# Reshaping a minibinder against MJ0298

A phenylalanine set in a loop, its ring free to meet a partner, stands out on the surface of MJ0298, an uncharacterized protein from Methanocaldococcus jannaschii. This protein is the target for a helical minibinder of 92 residues. All structures and binding effects here, however believable, are computed rather than measured.

Target sequence: MKALILYKSIHHKNTEKIAKTIADELNADIYNIDKVSPDIIENYDLIGFGSGIYFGKHHKSIFKFLDKISKTNKKAFIFSTAGFPFLKSMFHKELRDKLKSKGFEILGEFCCKGYHTYGIFKLFGGLNKNHPNEDDIKKAKEFAKSILKN

Starting binder: GIEKAIDKLFKKIKKLYKYLKKKGFEKEAGGTEKDFEKLYKKIKKSKNKKKIAKRLKEFAMAITEAIAEGELKFAAQIIKEFPKQIDKLAKQ

Co-folded model of the target and the binder:
Amino acid sequence: MKALILYKSIHHKNTEKIAKTIADELNADIYNIDKVSPDIIENYDLIGFGSGIYFGKHHKSIFKFLDKISKTNKKAFIFSTAGFPFLKSMFHKELRDKLKSKGFEILGEFCCKGYHTYGIFKLFGGLNKNHPNEDDIKKAKEFAKSILKN
Amino acid sequence: GIEKAIDKLFKKIKKLYKYLKKKGFEKEAGGTEKDFEKLYKKIKKSKNKKKIAKRLKEFAMAITEAIAEGELKFAAQIIKEFPKQIDKLAKQ
Repeated sequence: MKALILYKSIHHKNTEKIAKTIADELNADIYNIDKVSPDIIENYDLIGFGSGIYFGKHHKSIFKFLDKISKTNKKAFIFSTAGFPFLKSMFHKELRDKLKSKGFEILGEFCCKGYHTYGIFKLFGGLNKNHPNEDDIKKAKEFAKSILKN
Repeated sequence: GIEKAIDKLFKKIKKLYKYLKKKGFEKEAGGTEKDFEKLYKKIKKSKNKKKIAKRLKEFAMAITEAIAEGELKFAAQIIKEFPKQIDKLAKQ
């Protein structure tokens, strides 16, 4: 199964670090979603989509990319880094719905803490400093292995 | 101790809910004050109070941040998730 990971990472490279971890476990190709044409997905069987969470959902670049693709029957997974990972189900809802509307079969979803220095948290030196950490990386590897078992 | 921390955090979340209700987001929040009272009773009987207190703190922080950013509808959606997650922890 040929895998691709598409990510958007802005602050502190939180999501890029997780994306690279998952890509290494899956032996997947990996690109910043802003730097590839939507046609790239035609060469792959499994597509991972990931970004930080902004205002309760994935970065707009992920959605803009998906708007440009036709319906498919490919497999996908979703990942994110967030200030509050316990809200993963809510944060992923819009992307999950969008991927399903495009015909993707979603194999799994992953979210971990990311270092967050905007809003009121910059007054306190940030939220989740030193995340993603080694435990987050271990969990990302376990997630990737679970995707392979599908 | 842990009981006082739970009481303080739960009261704060109720105040945030009342604020969002006044701002017109009661339906997004998905509950009533009676639903919070029922949840509180479950928390007091739970063996899992340390994890519940930690999750209450996380909810209070998330709701407060969303309100501070002007995302009142999102803050209400977090409150809608609150009873589901706390009830699950209380049953463990």

The starting binder has no reliable modelled position on the target. Each step applies one or more swaps to the best design so far.

## Step 1: Position 85

With leucine in place of Gln85, in the binder's fifth helix, predicted affinity stays just as poor. A polar amide gives way to a hydrophobic branch, but neither version settles on the target, so there are no contacts to compare. Gln85 stays.

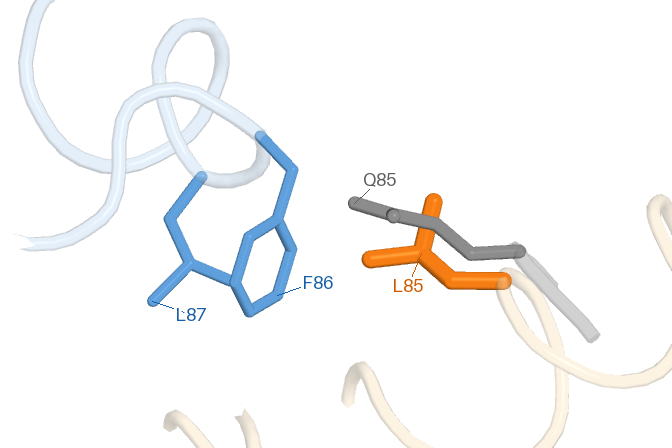
Leucine (orange) in place of binder Gln85 (gray), with target Phe86 and Leu87 in blue. Dashes in these pictures mark polar contacts in a single prediction; some don't hold up in repeat predictions, and the text doesn't count them.

## Step 2: Position 59

Serine in place of Phe59, in the binder's fourth helix, leaves predicted affinity equally low. Trading a large ring for a small hydroxyl group removes hydrophobic surface, and the binder's placement remains uncertain. The swap is dropped.

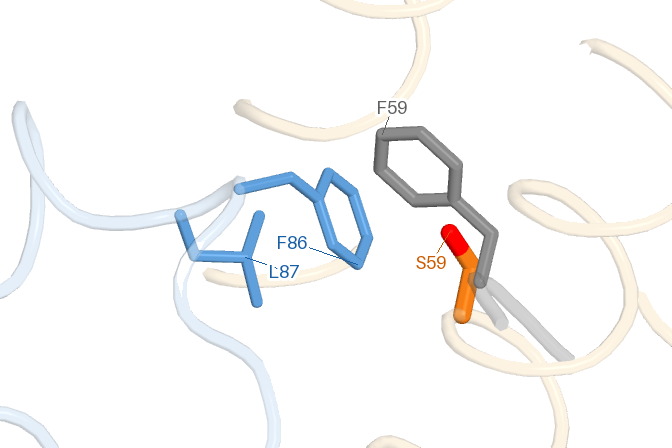
Serine in place of binder Phe59, shown with target Phe86 and Leu87.

## Step 3: Positions 55, 78 and 85

The binder takes isoleucine in place of Arg55, glutamine in place of Ile78 and glutamate in place of Gln85, and predicted affinity does not move. The fourth helix loses a positive charge and the fifth becomes more polar, without a convincing interface emerging. None of these swaps is kept.

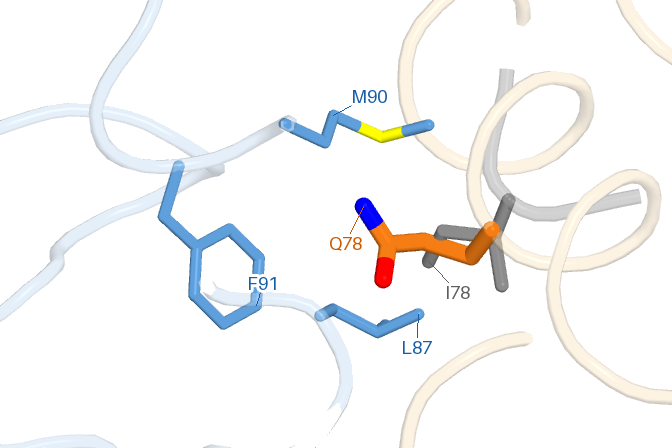
Glutamine in place of binder Ile78, with target Leu87, Met90 and Phe91.

## Step 4: Position 59

Tryptophan in place of binder Phe59 makes no difference to predicted affinity. A larger ring does no more to locate the binder than the small serine did, and the starting sequence remains the best design so far.

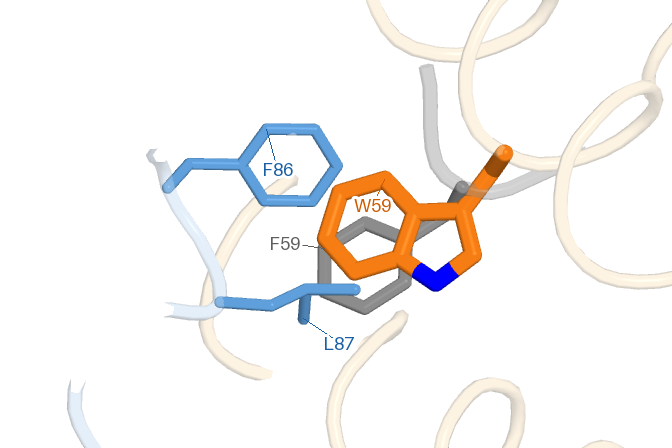
Tryptophan in place of binder Phe59, alongside target Phe86 and Leu87.

## Step 5: Positions 55, 81 and 85

With leucine in place of Arg55 and phenylalanine in place of both Glu81 and Gln85, the binder's predicted affinity is as weak as before. Its fourth and fifth helices gain considerable hydrophobic surface, yet it still finds no definite seat. Greasiness alone appears insufficient, and the swaps are discarded.

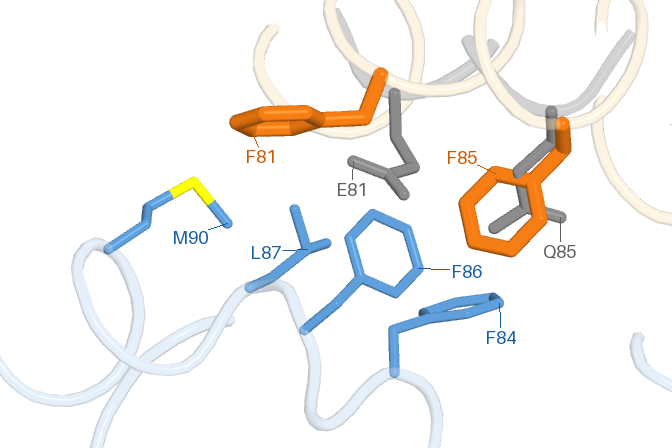
Phenylalanine in place of binder Glu81 and Gln85, with the old binder laid onto the new pose beside target Phe84, Phe86, Leu87 and Met90.

## Step 6: Position 58

Putting tyrosine in place of Glu58 leaves predicted affinity unchanged. This exchanges an acid for an aromatic ring on the binder's fourth helix, but the complex is too uncertain, before and after, to assign contacts. Glu58 is retained.

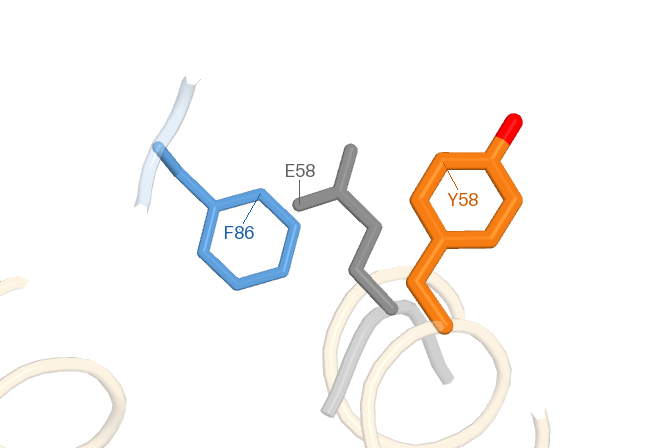
Tyrosine in place of binder Glu58, with target Phe86.

## Step 7: Position 65

With phenylalanine in place of Glu65, also on the binder's fourth helix, predicted affinity increases greatly. The binder now adopts a credible pose, with the new ring resting against target Phe84, in a loop, and Phe121, in a helix.

A carboxylate is costly to bury among aromatic side chains, whereas a phenyl ring can shield them from water, which probably explains the gain. Location evidently matters, since the same exchange at binder position 81, made with other swaps, did not help. The Phe65 variant becomes the best design so far.

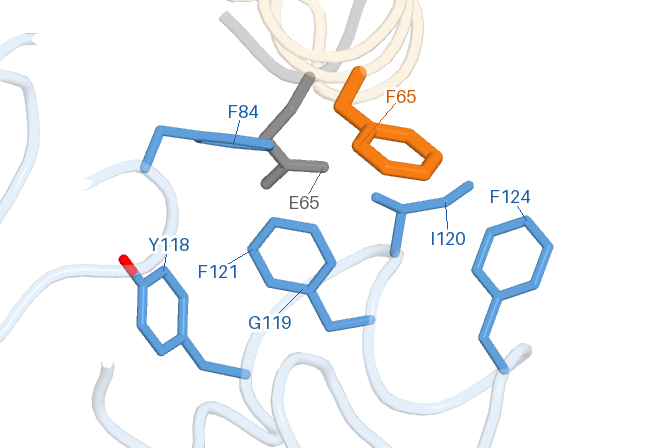
Phenylalanine in place of binder Glu65, with target residues including Phe84, Ile120 and Phe121.

## Step 8: Position 55

Tryptophan in place of binder Arg55 decreases predicted affinity sharply. The arginine, on the fourth helix, lies against target Phe86, while with tryptophan the whole binder loses its defined placement. Arginine can lay its flexible chain along a ring and keep its charge in water, and a rigid, bulky indole may not fit the same space. Arg55 stays.

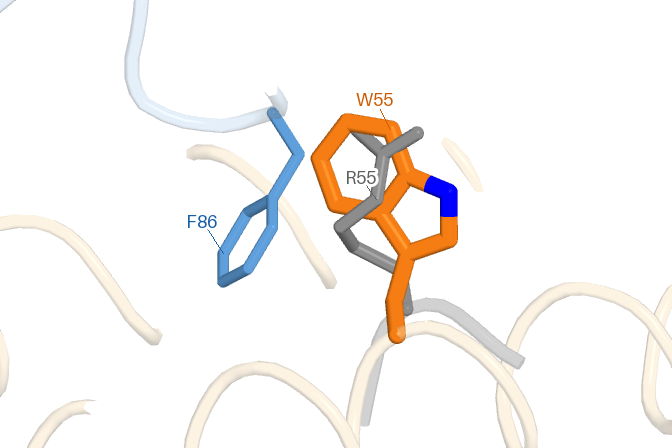
Tryptophan in place of binder Arg55, shown with target Phe86.

## Step 9: Position 69

Methionine in place of binder Glu69 leaves predicted affinity about level. The glutamate, on the fourth helix, touches target Gly119 and Ile120 and hydrogen bonds to the Ile120 backbone. Methionine gives up that bond and leans on target Ile120 and Phe121.

Elsewhere, binder Phe65 reaches target Leu127, but binder Phe74 parts from target Phe55, as does binder Glu81 from target Met90. The gains and losses may cancel, and the swap is not adopted.

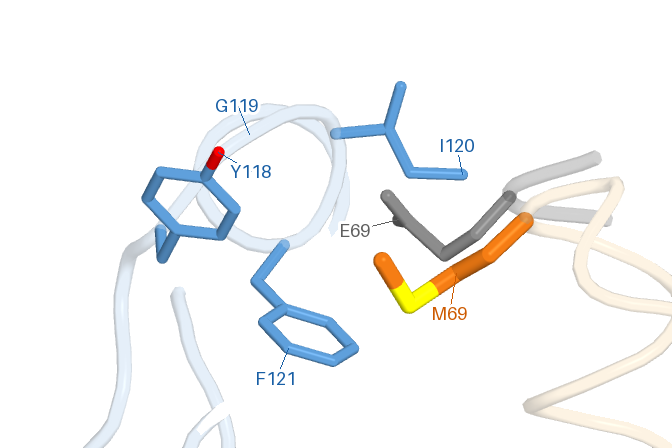
Methionine in place of binder Glu69, with target Tyr118, Gly119, Ile120 and Phe121.

## Step 10: Position 65

When the binder has asparagine in place of Phe65, predicted affinity decreases. Asparagine still meets target Phe84 and Phe121, but a small polar amide presumably covers their rings less well. Binder Glu69 also moves its hydrogen bond from the backbone of target Ile120 to that of Gly119, and binder Glu81 loses target Met90.

New contacts, from binder Met61 to target Phe121 and from binder Glu69 to target Tyr118, apparently do not compensate. Phe65 is kept.

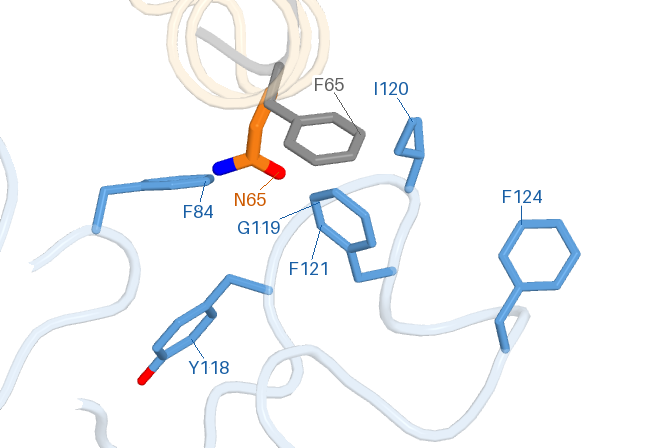
Asparagine in place of binder Phe65, with target residues including Phe84, Tyr118 and Phe121.

## Step 11: Positions 61, 69 and 71

Alanine in place of both Met61 and Glu69, together with glutamine in place of Glu71, increases the binder's predicted affinity slightly. Where Met61 rested on target Phe84, Ala61 only grazes it. Ala69 makes no lasting contact, giving up target Gly119, Ile120 and the backbone hydrogen bond. Gln71, in a binder loop, lies against target Phe55 as the glutamate did.

Meanwhile, binder Phe65 gains target Leu127. Smaller neighbours may let the ring settle further in, and shedding negative charge may suit this nonpolar surface, but no single swap can be credited. All three are carried forward.

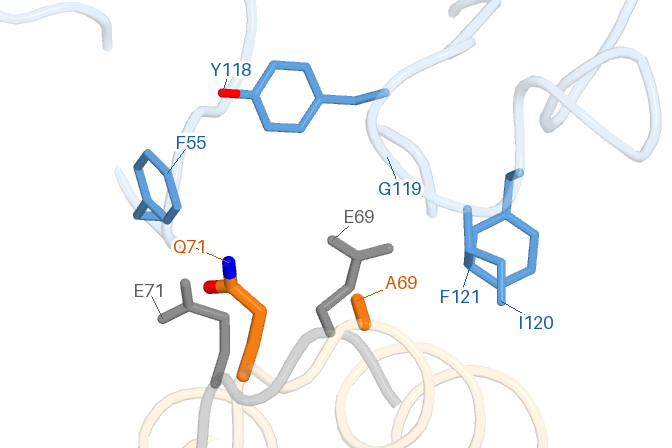
Alanine in place of binder Glu69 and glutamine in place of Glu71, with target Phe55 and Tyr118 through Phe121.

## Step 12: Positions 55, 59 and 85

This step gives the binder proline in place of Arg55, tryptophan in place of Phe59 and isoleucine in place of Gln85, and predicted affinity decreases steeply. Beforehand, Arg55 touches target Phe86, Phe59 covers target Phe86 and Leu87, and Gln85 hydrogen bonds to the Phe86 backbone. Afterwards, no dependable pose remains.

Proline can disrupt a helix, tryptophan may crowd the target loop, and an isoleucine side chain cannot hydrogen bond. Any of these could contribute, and the set is rejected.

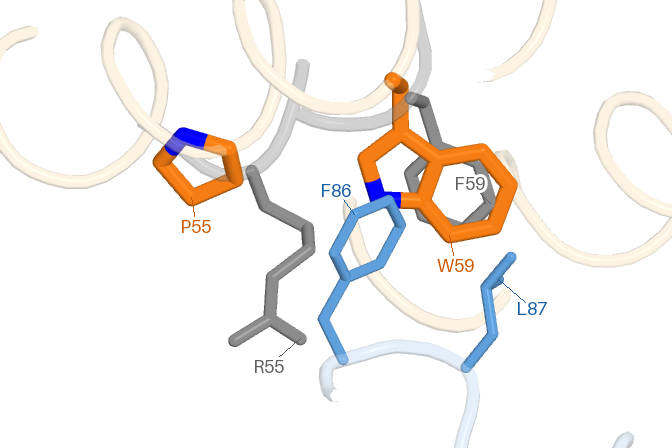
Tryptophan in place of binder Phe59 and proline in place of Arg55, with target Phe86 and Leu87.

## Step 13: Positions 58, 65 and 83

Glutamine in place of Glu58, histidine in place of Phe65 and alanine in place of Pro83 bring a large decrease in the binder's predicted affinity. Gln58 keeps the contact with target Phe86, and position 83 has no stable partner on the target either way. His65 still meets target Phe84 and Phe121 but no longer reaches Leu127.

A penalty for the more polar ring would agree with the asparagine result, although the lost charge at 58 or a reshaped fifth helix could also matter. The best design so far is unchanged.

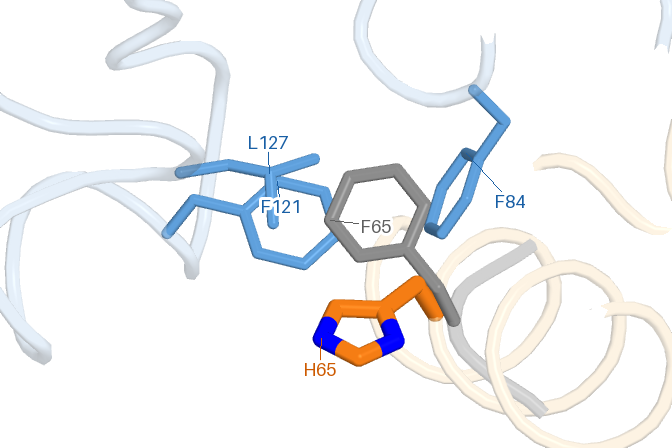
Histidine in place of binder Phe65, with target Phe84, Phe121 and Leu127.

## Step 14: Position 88

With glutamate in place of Lys88, on the binder's fifth helix, predicted affinity holds roughly steady. Neither side chain consistently touches the target, which probably explains why reversing the charge matters so little. Binder Ala69 picks up a contact with target Ile120, to no evident benefit. Lys88 stays.

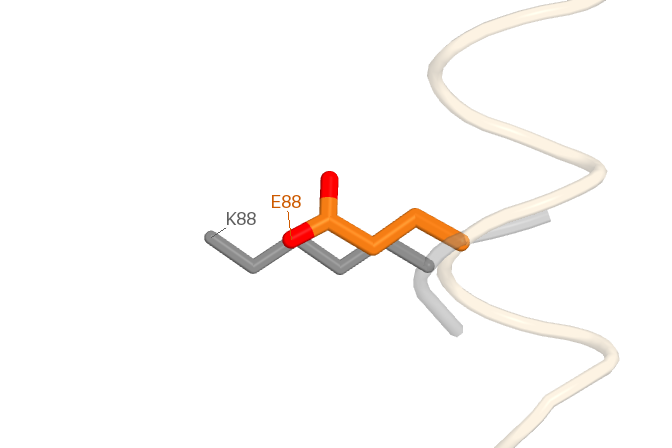
Glutamate in place of binder Lys88, with no target residue near enough to draw.

## Step 15: Position 74

Leucine in place of Phe74, early in the binder's fifth helix, increases predicted affinity. The phenylalanine sits against target Gly56, Met90 and Phe91, whereas leucine engages target Phe55 instead. A smaller side chain that is still hydrophobic may let the helix lie more comfortably, though the contacts alone do not explain the gain. The swap is kept.

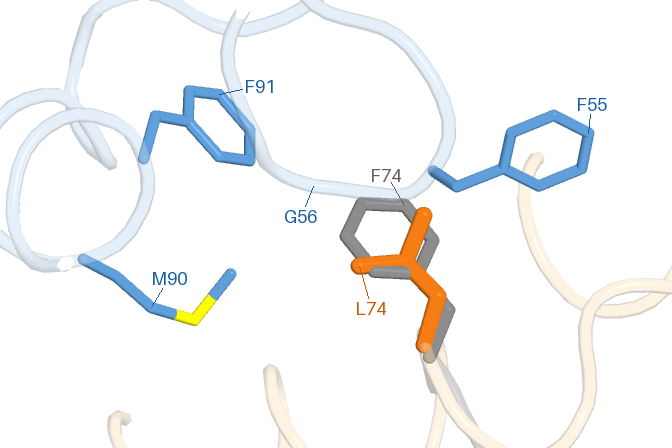
Leucine in place of binder Phe74, with target Phe55, Gly56, Met90 and Phe91.

## The resulting design

The best design overall comes from step 15 and differs from the start by carrying Ala61, Phe65, Ala69, Gln71 and Leu74. Its predicted affinity is far higher, and its modelled interface is of moderate confidence.

Final binder: GIEKAIDKLFKKIKKLYKYLKKKGFEKEAGGTEKDFEKLYKKIKKSKNKKKIAKRLKEFAAAITFAIAAGQLKLAAQIIKEFPKQIDKLAKQ

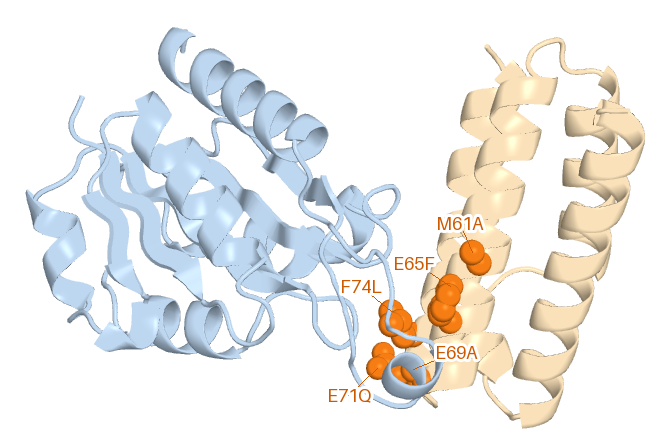
The whole final complex, with the target pale blue, the binder pale orange and the side chains that differ from the start as orange spheres.

## What MJ0298 wants from a binder

The predictions favor, above all, a nonpolar aromatic ring at binder position 65, facing target Phe84, Phe121 and Leu127. Designs with glutamate, asparagine or histidine there fare worse, although histidine appears only alongside other swaps. Alanines at 61 and 69 with a neutral glutamine at 71 are slightly favored as a group. At 74, leucine against target Phe55 is preferred to phenylalanine.

Target Phe86, the prominent loop phenylalanine, is the other hub of the modelled interface. Binder Arg55, Glu58, Phe59 and the small Ala62 surround it, while the amide of Gln85 hydrogen bonds to its backbone. Nearby, the binder's hydrophobic Ile78 covers target Leu87 and Met90, and binder Glu81 also touches that methionine. These residues are reasonable to keep, though not shown to be optimal, since swaps made before the binder has a pose say little about them.

The predictions argue against tryptophan at 55, against combining proline at 55 with tryptophan at 59 and isoleucine at 85, and against polar side chains at 65. Methionine at 69 and charge reversal at 88 offer no computed gain. Even on this nonpolar site, the predictions favor carefully placed hydrophobic side chains over added bulk.